Biochemist: A methionine sits on a loop beside one of the target's strands. What is this protein, and how does the binder meet it?

The target sequence: MKRIGDNLICTGANEEIVQALVANNVEFAVVGGLAVAWYCPEREADDMDILINPTPENSERVFHALSGLNIMGINPDSLSKEGVQIQLKHYHYADIITPPKGGPTFDEIISDSIEGNLFNKPIRIPSIAKLIVLKEHTIATAQCSKHLKDIELLRHAV

The starting 64-residue minibinder: GKRYVLVIIFTQKSEEGYQLHILHQPDLDSFTEEEAKEYKEYEKEELKEYEKYYDGIEVMLFEV

Predicted starting complex, target first:
Amino acid sequence: MKRIGDNLICTGANEEIVQALVANNVEFAVVGGLAVAWYCPEREADDMDILINPTPENSERVFHALSGLNIMGINPDSLSKEGVQIQLKHYHYADIITPPKGGPTFDEIISDSIEGNLFNKPIRIPSIAKLIVLKEHTIATAQCSKHLKDIELLRHAV
Amino acid sequence: GKRYVLVIIFTQKSEEGYQLHILHQPDLDSFTEEEAKEYKEYEKEELKEYEKYYDGIEVMLFEV
Repeated sequence: MKRIGDNLICTGANEEIVQALVANNVEFAVVGGLAVAWYCPEREADDMDILINPTPENSERVFHALSGLNIMGINPDSLSKEGVQIQLKHYHYADIITPPKGGPTFDEIISDSIEGNLFNKPIRIPSIAKLIVLKEHTIATAQCSKHLKDIELLRHAV
Repeated sequence: GKRYVLVIIFTQKSEEGYQLHILHQPDLDSFTEEEAKEYKEYEKEELKEYEKYYDGIEVMLFEV
């Protein structure tokens, strides 16, 4: 079991989001900088990126999880398609996203995922290879240089 | 009585090609209907200077 390092801990209300997602049986994985930090301890993460399986049923579960926390503003079907990003601002430092259009599917991303630990809940983390695939797809579509640094970190992880 | 939360929703096409929705709750407490309506009008006035930076800004009340 991988241990929780200091650079993997998101503070404040983000714990309640993870608790609600788990309690509502949401299919999700931790991605982005926090997932990179899981493999590469020198990478600190200020935000929590949550990848959602974009099915109608799963989108509805996310809606119920967030509504139970009085986090309003999405519809039950808001996350039922690819290419959606929802940023939760004020008291939360979390992004809820679906897979990119034209990129790997949710099932492909998690096919060889590992179990991590976040806020004492078991969560899925994509493999290093899948995180690199996601970063490479993002660079090709958005040309963001920060993802190049993350890919280099992931390539040097053991 | 009925209680409401106020949510400001910003929409924009993100730099990464996603459909971006920013959900901002300036106050997590709930309000009566009368309080929420006043708060909504206040926020709409405050947000006028930001309308040029986003594709859309909505101030919404949700019953909780």

Structural biologist: It is a Pseudomonas nucleotidyl transferase of the AbiEii/AbiGii toxin family. That methionine, Met72, and its neighbour Gly73 contact the binder's first and third strands. The binder's second strand pairs backbone to backbone with the target from Gly83 to Lys89. All structures and binding changes here come from computation, not experiment.

Biochemist: Each step alters the binder and is compared with the reference, the best design so far. What do Glu16Arg and Phe62Met do?

Structural biologist: Predicted affinity decreases. Binder Glu16 has no steady contact, while Phe62 rests on target Met72 and Gly73. Losing that flat ring may matter, but the variant cannot be placed reliably.

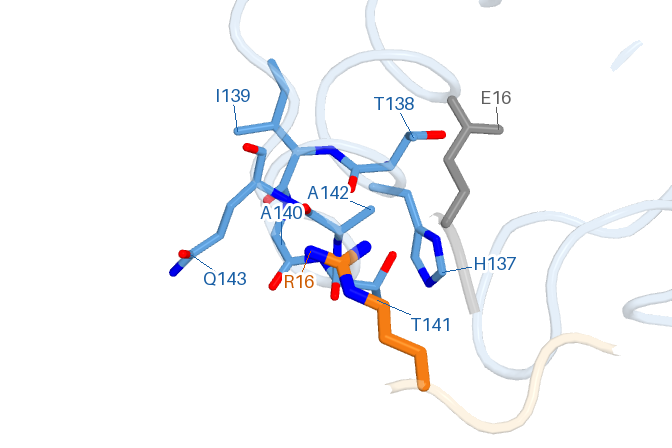
Glu16Arg overlaid on the reference pose near target Thr138 and Ala142, with the old side chain gray, the new one orange and target residues blue. The close-ups each come from a single predicted structure, whose polar contacts are dashed; only those that persist from model to model count as bonds in the text.

Biochemist: And Tyr18Ser with Pro26Thr?

Structural biologist: That scores far below the reference. Binder Tyr18 lies against target Gly83 and Pro100, a span serine is probably too short to cover, and Pro26 only grazes target His90. The new binding geometry is uncertain.

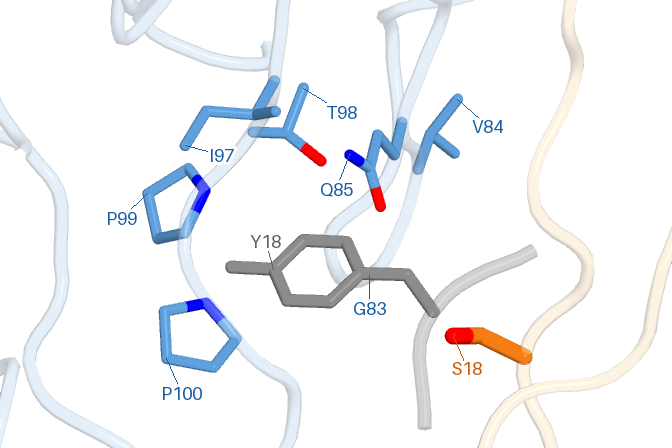
Tyr18Ser overlaid on the reference pose near target Gly83 and Pro100.

Biochemist: What about Ser14Ala and Ile22Trp?

Structural biologist: They lower predicted affinity. Binder Ser14 makes no lasting contact, but Ile22 sits against target Gln87 and Lys89. Tryptophan might be too bulky there, though no trustworthy pose emerges to show it.

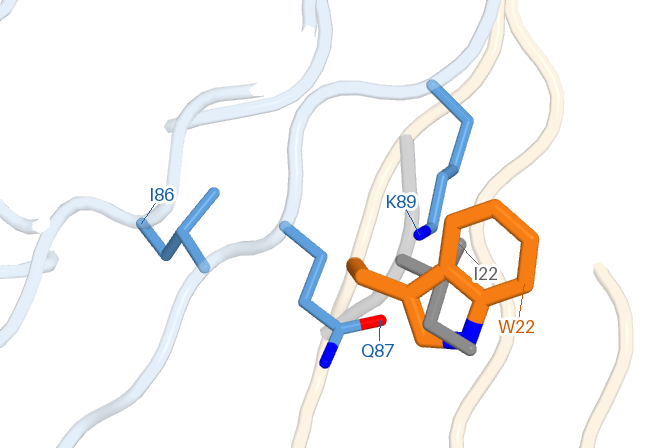
Ile22Trp overlaid on the reference pose beside target Gln87 and Lys89.

Biochemist: Suppose Tyr18Phe comes with Gln19His.

Structural biologist: Predicted affinity decreases sharply. Binder position 18 loses its hydroxyl, and position 19, whose backbone pairs with target Gly83 and Gln85, gains a ring. With the placement unresolved, the cause stays open.

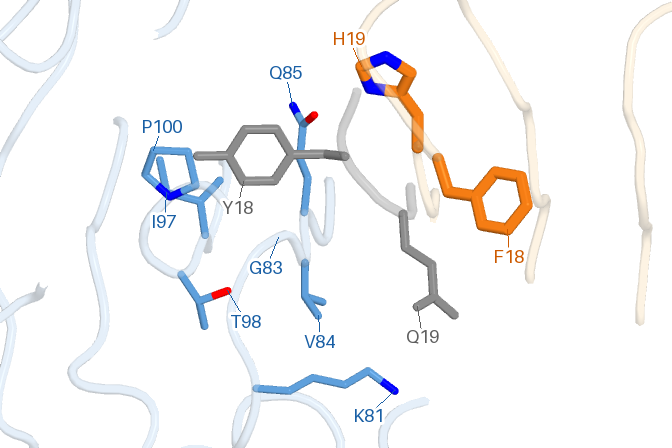
Tyr18Phe and Gln19His overlaid on the reference pose near target Gly83, Gln85 and Pro100.

Biochemist: How do Gln25Asn and Phe62Arg fare?

Structural biologist: Far below the reference. Binder Gln25 only brushes the target, whereas arginine at 62 would bring a charge to the surface of target Met72 and Gly73. That mismatch is a guess, since the model settles on no dependable arrangement.

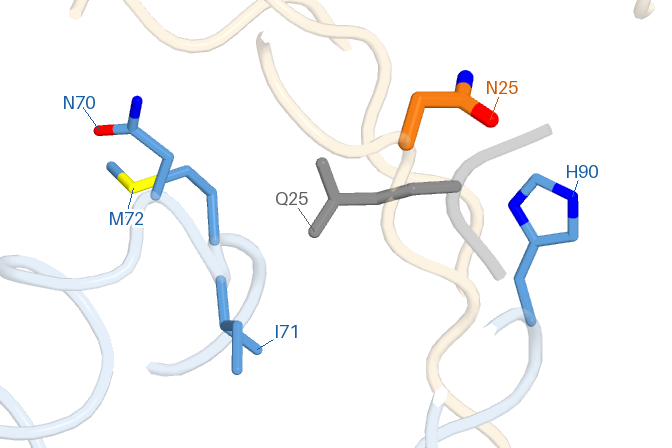
Gln25Asn overlaid on the reference pose near target Asn70, Met72 and His90.

Biochemist: What happens with His21Phe and His24Asp?

Structural biologist: Predicted affinity increases, and this becomes the reference. Binder Phe21 keeps the backbone bonds to target Gln85 and Gln87 and adds packing against Val84 and Ile86, greasy partners that suit its ring. Binder Asp24 hydrogen-bonds to target His90, which the histidine merely leaned on, and touches Lys89. The pose also shifts, bringing binder Val64 onto target Met72, so neither swap can claim the gain alone.

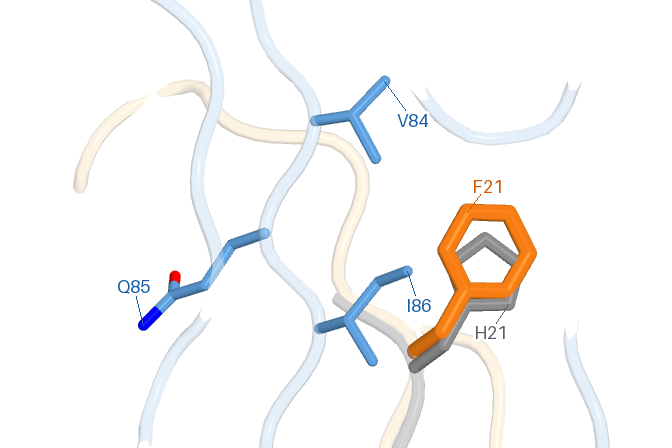
His21Phe beside target Val84, Gln85 and Ile86.

Biochemist: From there, Asp24Tyr and Gln25Tyr?

Structural biologist: The pair scores well below the reference, with no reliable pose. Binder Asp24 bonds to target His90, and Gln25 by now bonds to the backbone of target Asn70 and Met72. Two large rings may not fit where those smaller polar groups do.

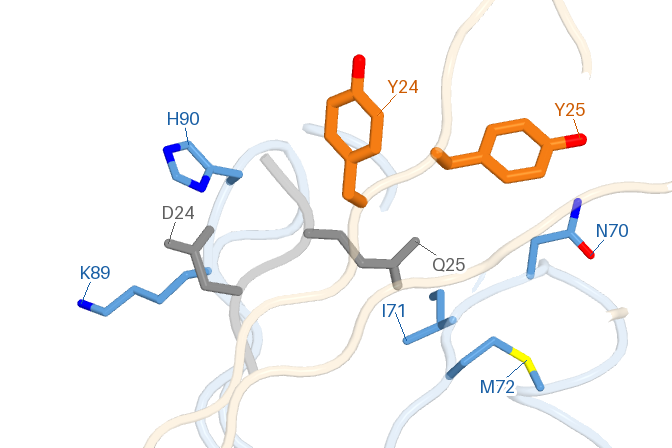
Asp24Tyr and Gln25Tyr overlaid on the reference pose near target Asn70, Met72 and His90.

Biochemist: What comes of Gln19Glu with Phe62Tyr?

Structural biologist: It scores above the reference and replaces it. Binder Glu19 keeps its backbone pairing and adds a salt bridge to target Lys81, while Tyr62 covers target Met72 and Gly73 as phenylalanine does. Binder Tyr18 gains packing and a hydrogen bond with target Lys101, and Val64 leaves target Met72. The charge pair is a plausible contributor, though not isolated.

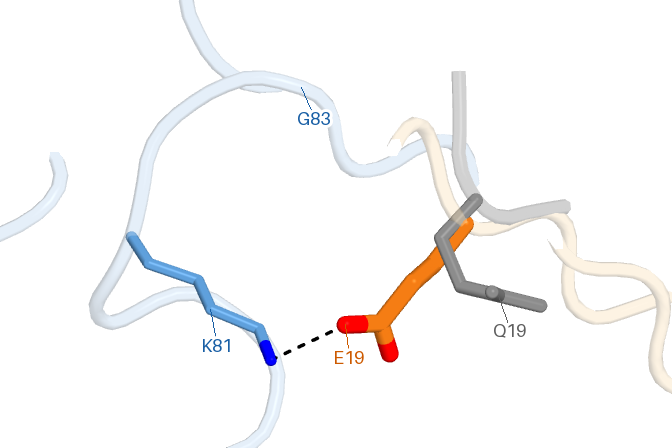
Gln19Glu near target Lys81 and Gly83.

Biochemist: And Phe21His together with Asp24Pro?

Structural biologist: There is a large decrease in predicted affinity, and the placement becomes doubtful. Histidine at binder position 21 probably gives up the packing on target Val84 and Ile86. Proline at 24 has no side-chain group to bond with target His90 and could distort the strand.

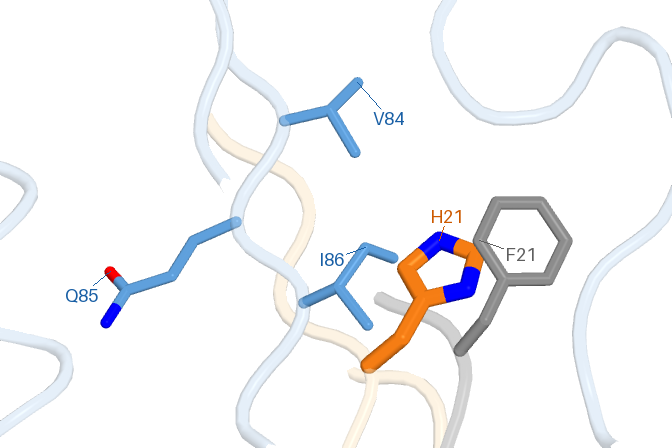
Phe21His beside target Val84 and Ile86.

Biochemist: How about Tyr18Phe with Asp24Asn?

Structural biologist: This falls below the reference. Binder Phe18 keeps target Gly83 but loses Pro100 and Lys101, including the hydrogen bond to the Lys101 backbone. Binder Asn24 still touches target Lys89 but no longer bonds to His90. Either loss could contribute.

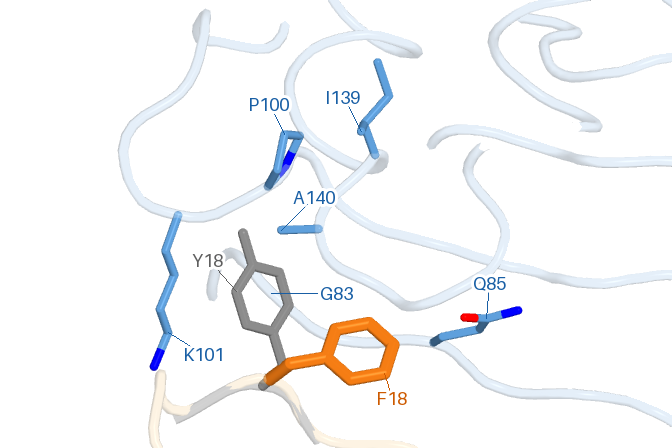
Tyr18Phe near target Gly83, Pro100 and Lys101.

Biochemist: What of Tyr18Leu and Leu20Lys?

Structural biologist: Predicted affinity is essentially unchanged, so the reference stays. Binder Leu18 keeps only target Gly83, and Lys20 keeps target Gln85 but not Gln87. Binder Phe21 also leaves target Val84 and Ile86, while Val64 regains target Met72. These contacts do not explain the tie, but it suggests tyrosine at 18 is not indispensable.

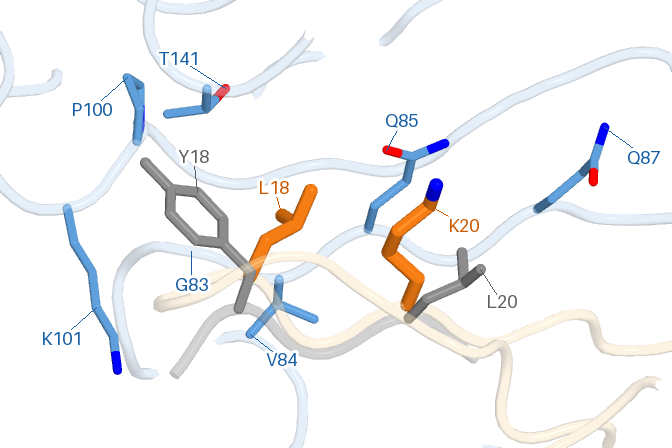
Tyr18Leu and Leu20Lys near target Gly83, Gln85, Gln87 and Pro100.

Biochemist: Take Ile22Ala with Leu28Phe.

Structural biologist: Predicted affinity goes down. Binder Ala22 holds target Lys89 but loses Gln87, as does binder Leu20 in the shifted pose. Binder Phe28 adds target His90 to its Tyr91 contact, and Gly17 gains a bond to target Lys101. Those additions seemingly fail to offset thinner packing along the strand.

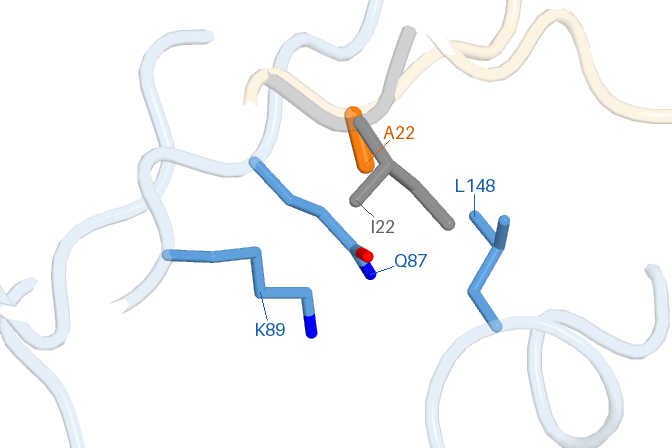
Ile22Ala near target Gln87 and Lys89, with the old binder laid onto the new pose.

Biochemist: Where do Gly17Gln and Phe21Leu land?

Structural biologist: Far below the reference. Binder Gln17 reaches target Thr141, unlike the glycine, but Leu21 keeps only its backbone bonds and misses target Val84 and Ile86. Binder Tyr18 loses target Lys101, and Val5 loses target Met72. The cost may be spread across these, or arise from replacing a flexible glycine.

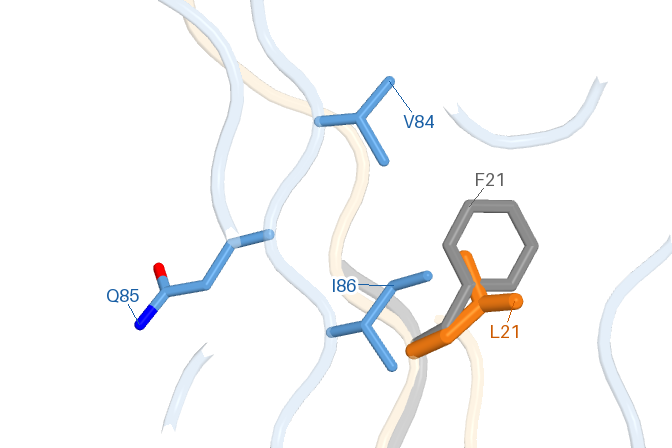
Phe21Leu beside target Val84 and Ile86.

Biochemist: And Val5Ile with Pro26Leu?

Structural biologist: The variant scores about level, and neither swap is kept. Binder Ile5 touches target Asn70 instead of Met72, and Leu26 finds no steady partner. Target His90 trades its bond with binder Asp24 for one with Gln25. Smaller packing gains and losses elsewhere may likewise cancel.

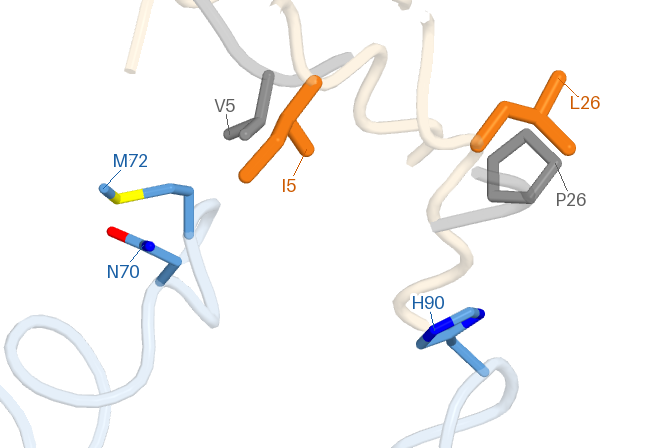
Val5Ile and Pro26Leu near target Asn70, Met72 and His90.

Biochemist: What follows from Ile9Thr and Glu19Leu?

Structural biologist: A steep decrease in predicted affinity. Binder Thr9 scarcely reaches target Gly73, which isoleucine covers. Binder Leu19 retains the backbone pairing but cannot form the salt bridge to target Lys81. A hydrophobic contact and a charge pair weaken together, and both may count.

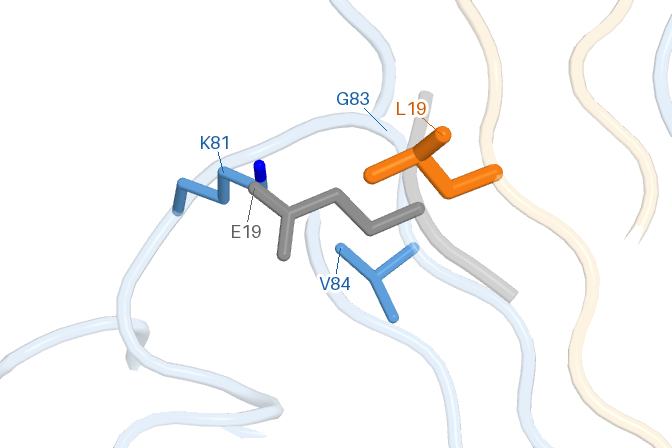
Glu19Leu near target Lys81 and Gly83.

Biochemist: How do Ile22Asn and Leu23Ala compare?

Structural biologist: They score much below the reference, without a credible pose. Binder Leu23 nestles among target Gly73, Ile86 and Leu88, so alanine would probably leave a gap. Asparagine at 22 also favors strands less than isoleucine does.

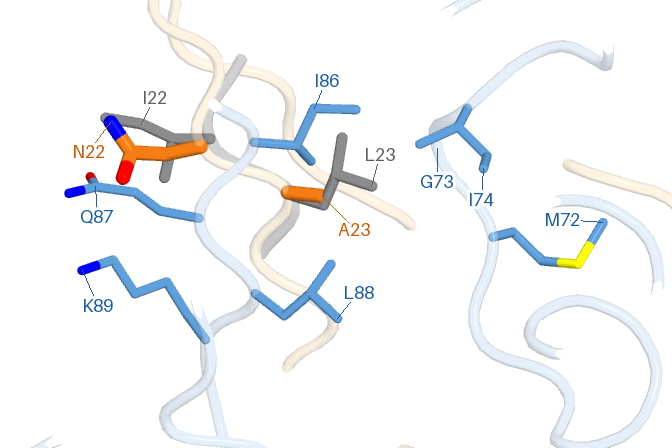
Leu23Ala and Ile22Asn near target Gly73, Ile86, Gln87, Leu88 and Lys89.

Biochemist: What about Val5Ile paired with Gln12Gly?

Structural biologist: Predicted affinity increases, making this the reference. Binder Ile5 now spans target Asn70 and Met72, where valine reaches only Met72. Position 12 has no steady contact before or after. Binder Glu16 gains target Thr138, and Tyr18 trades target Lys101 for Val84 and Gln85, while Gln25 loses its bond to target Asn70. Since Val5Ile ties in its other pairing, the glycine may help indirectly by letting the nearby loop settle.

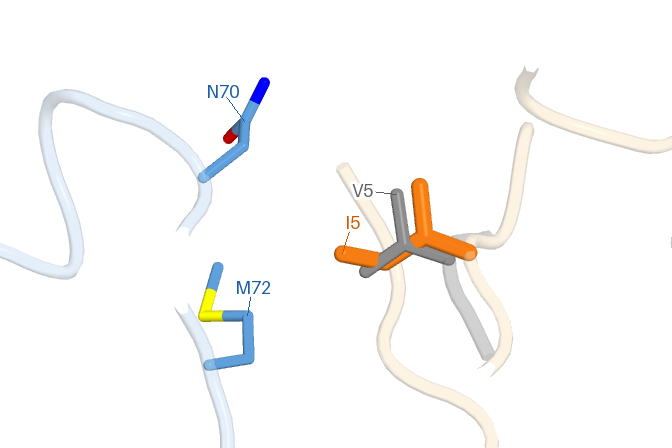
Val5Ile beside target Asn70 and Met72.

Biochemist: And Leu20Gln with Leu23Met?

Structural biologist: That scores below the reference. Binder Gln20 trades packing on target Gln85 and Gln87 for a hydrogen bond to Gln85. Binder Met23 keeps leucine's contacts and adds target Ile74. Lost packing or methionine's greater flexibility might outweigh those additions.

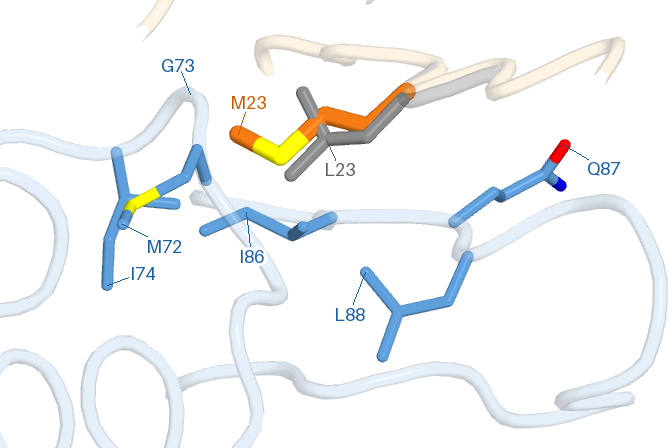
Leu23Met near target Gly73, Ile74, Ile86 and Leu88.

Biochemist: Which design comes out best overall?

Structural biologist: The one carrying Val5Ile, Gln12Gly, Gln19Glu, His21Phe, His24Asp and Phe62Tyr. Its predicted affinity is far above the start's, and its interface is modelled with confidence.

Its sequence: GKRYILVIIFTGKSEEGYELFILDQPDLDSFTEEEAKEYKEYEKEELKEYEKYYDGIEVMLYEV

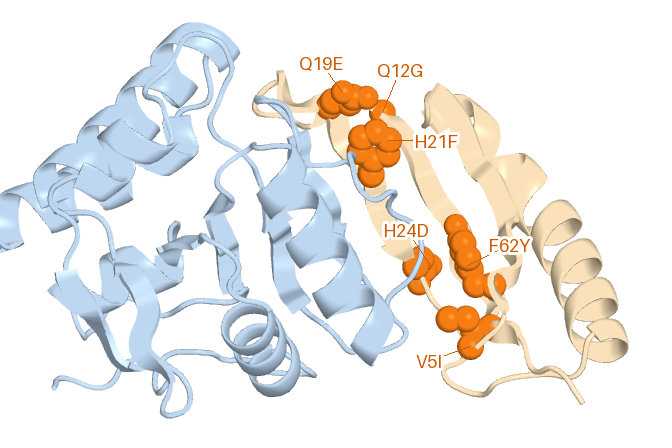
The whole final complex, with the target pale blue, the binder pale orange and side chains that differ from the start as orange spheres.

Biochemist: So what does this target want from a binder?

Structural biologist: The predictions favor a strand whose positions 19, 21 and 23 pair with the target backbone from Gly83 to Lys89. Along it, they favor phenylalanine at 21 against target Val84 and Ile86, leucine at 23 against Ile86 and Leu88, and isoleucine at 22 over Gln87 and Lys89. Acids suit both ends, with binder Glu19 facing target Lys81 and Asp24 facing His90. The target's Met72 and Gly73 are best covered by aliphatic residues at binder positions 5, 7 and 9 and an aromatic ring at 62. Binder positions 18 and 20 tolerate some variation.

Because the swaps come in pairs, the warnings are tentative. The predictions disfavor shrinking binder positions 22 and 23, putting tryptophan at 22 or serine at 18, losing the acids at 19 and 24, and removing the ring at 62.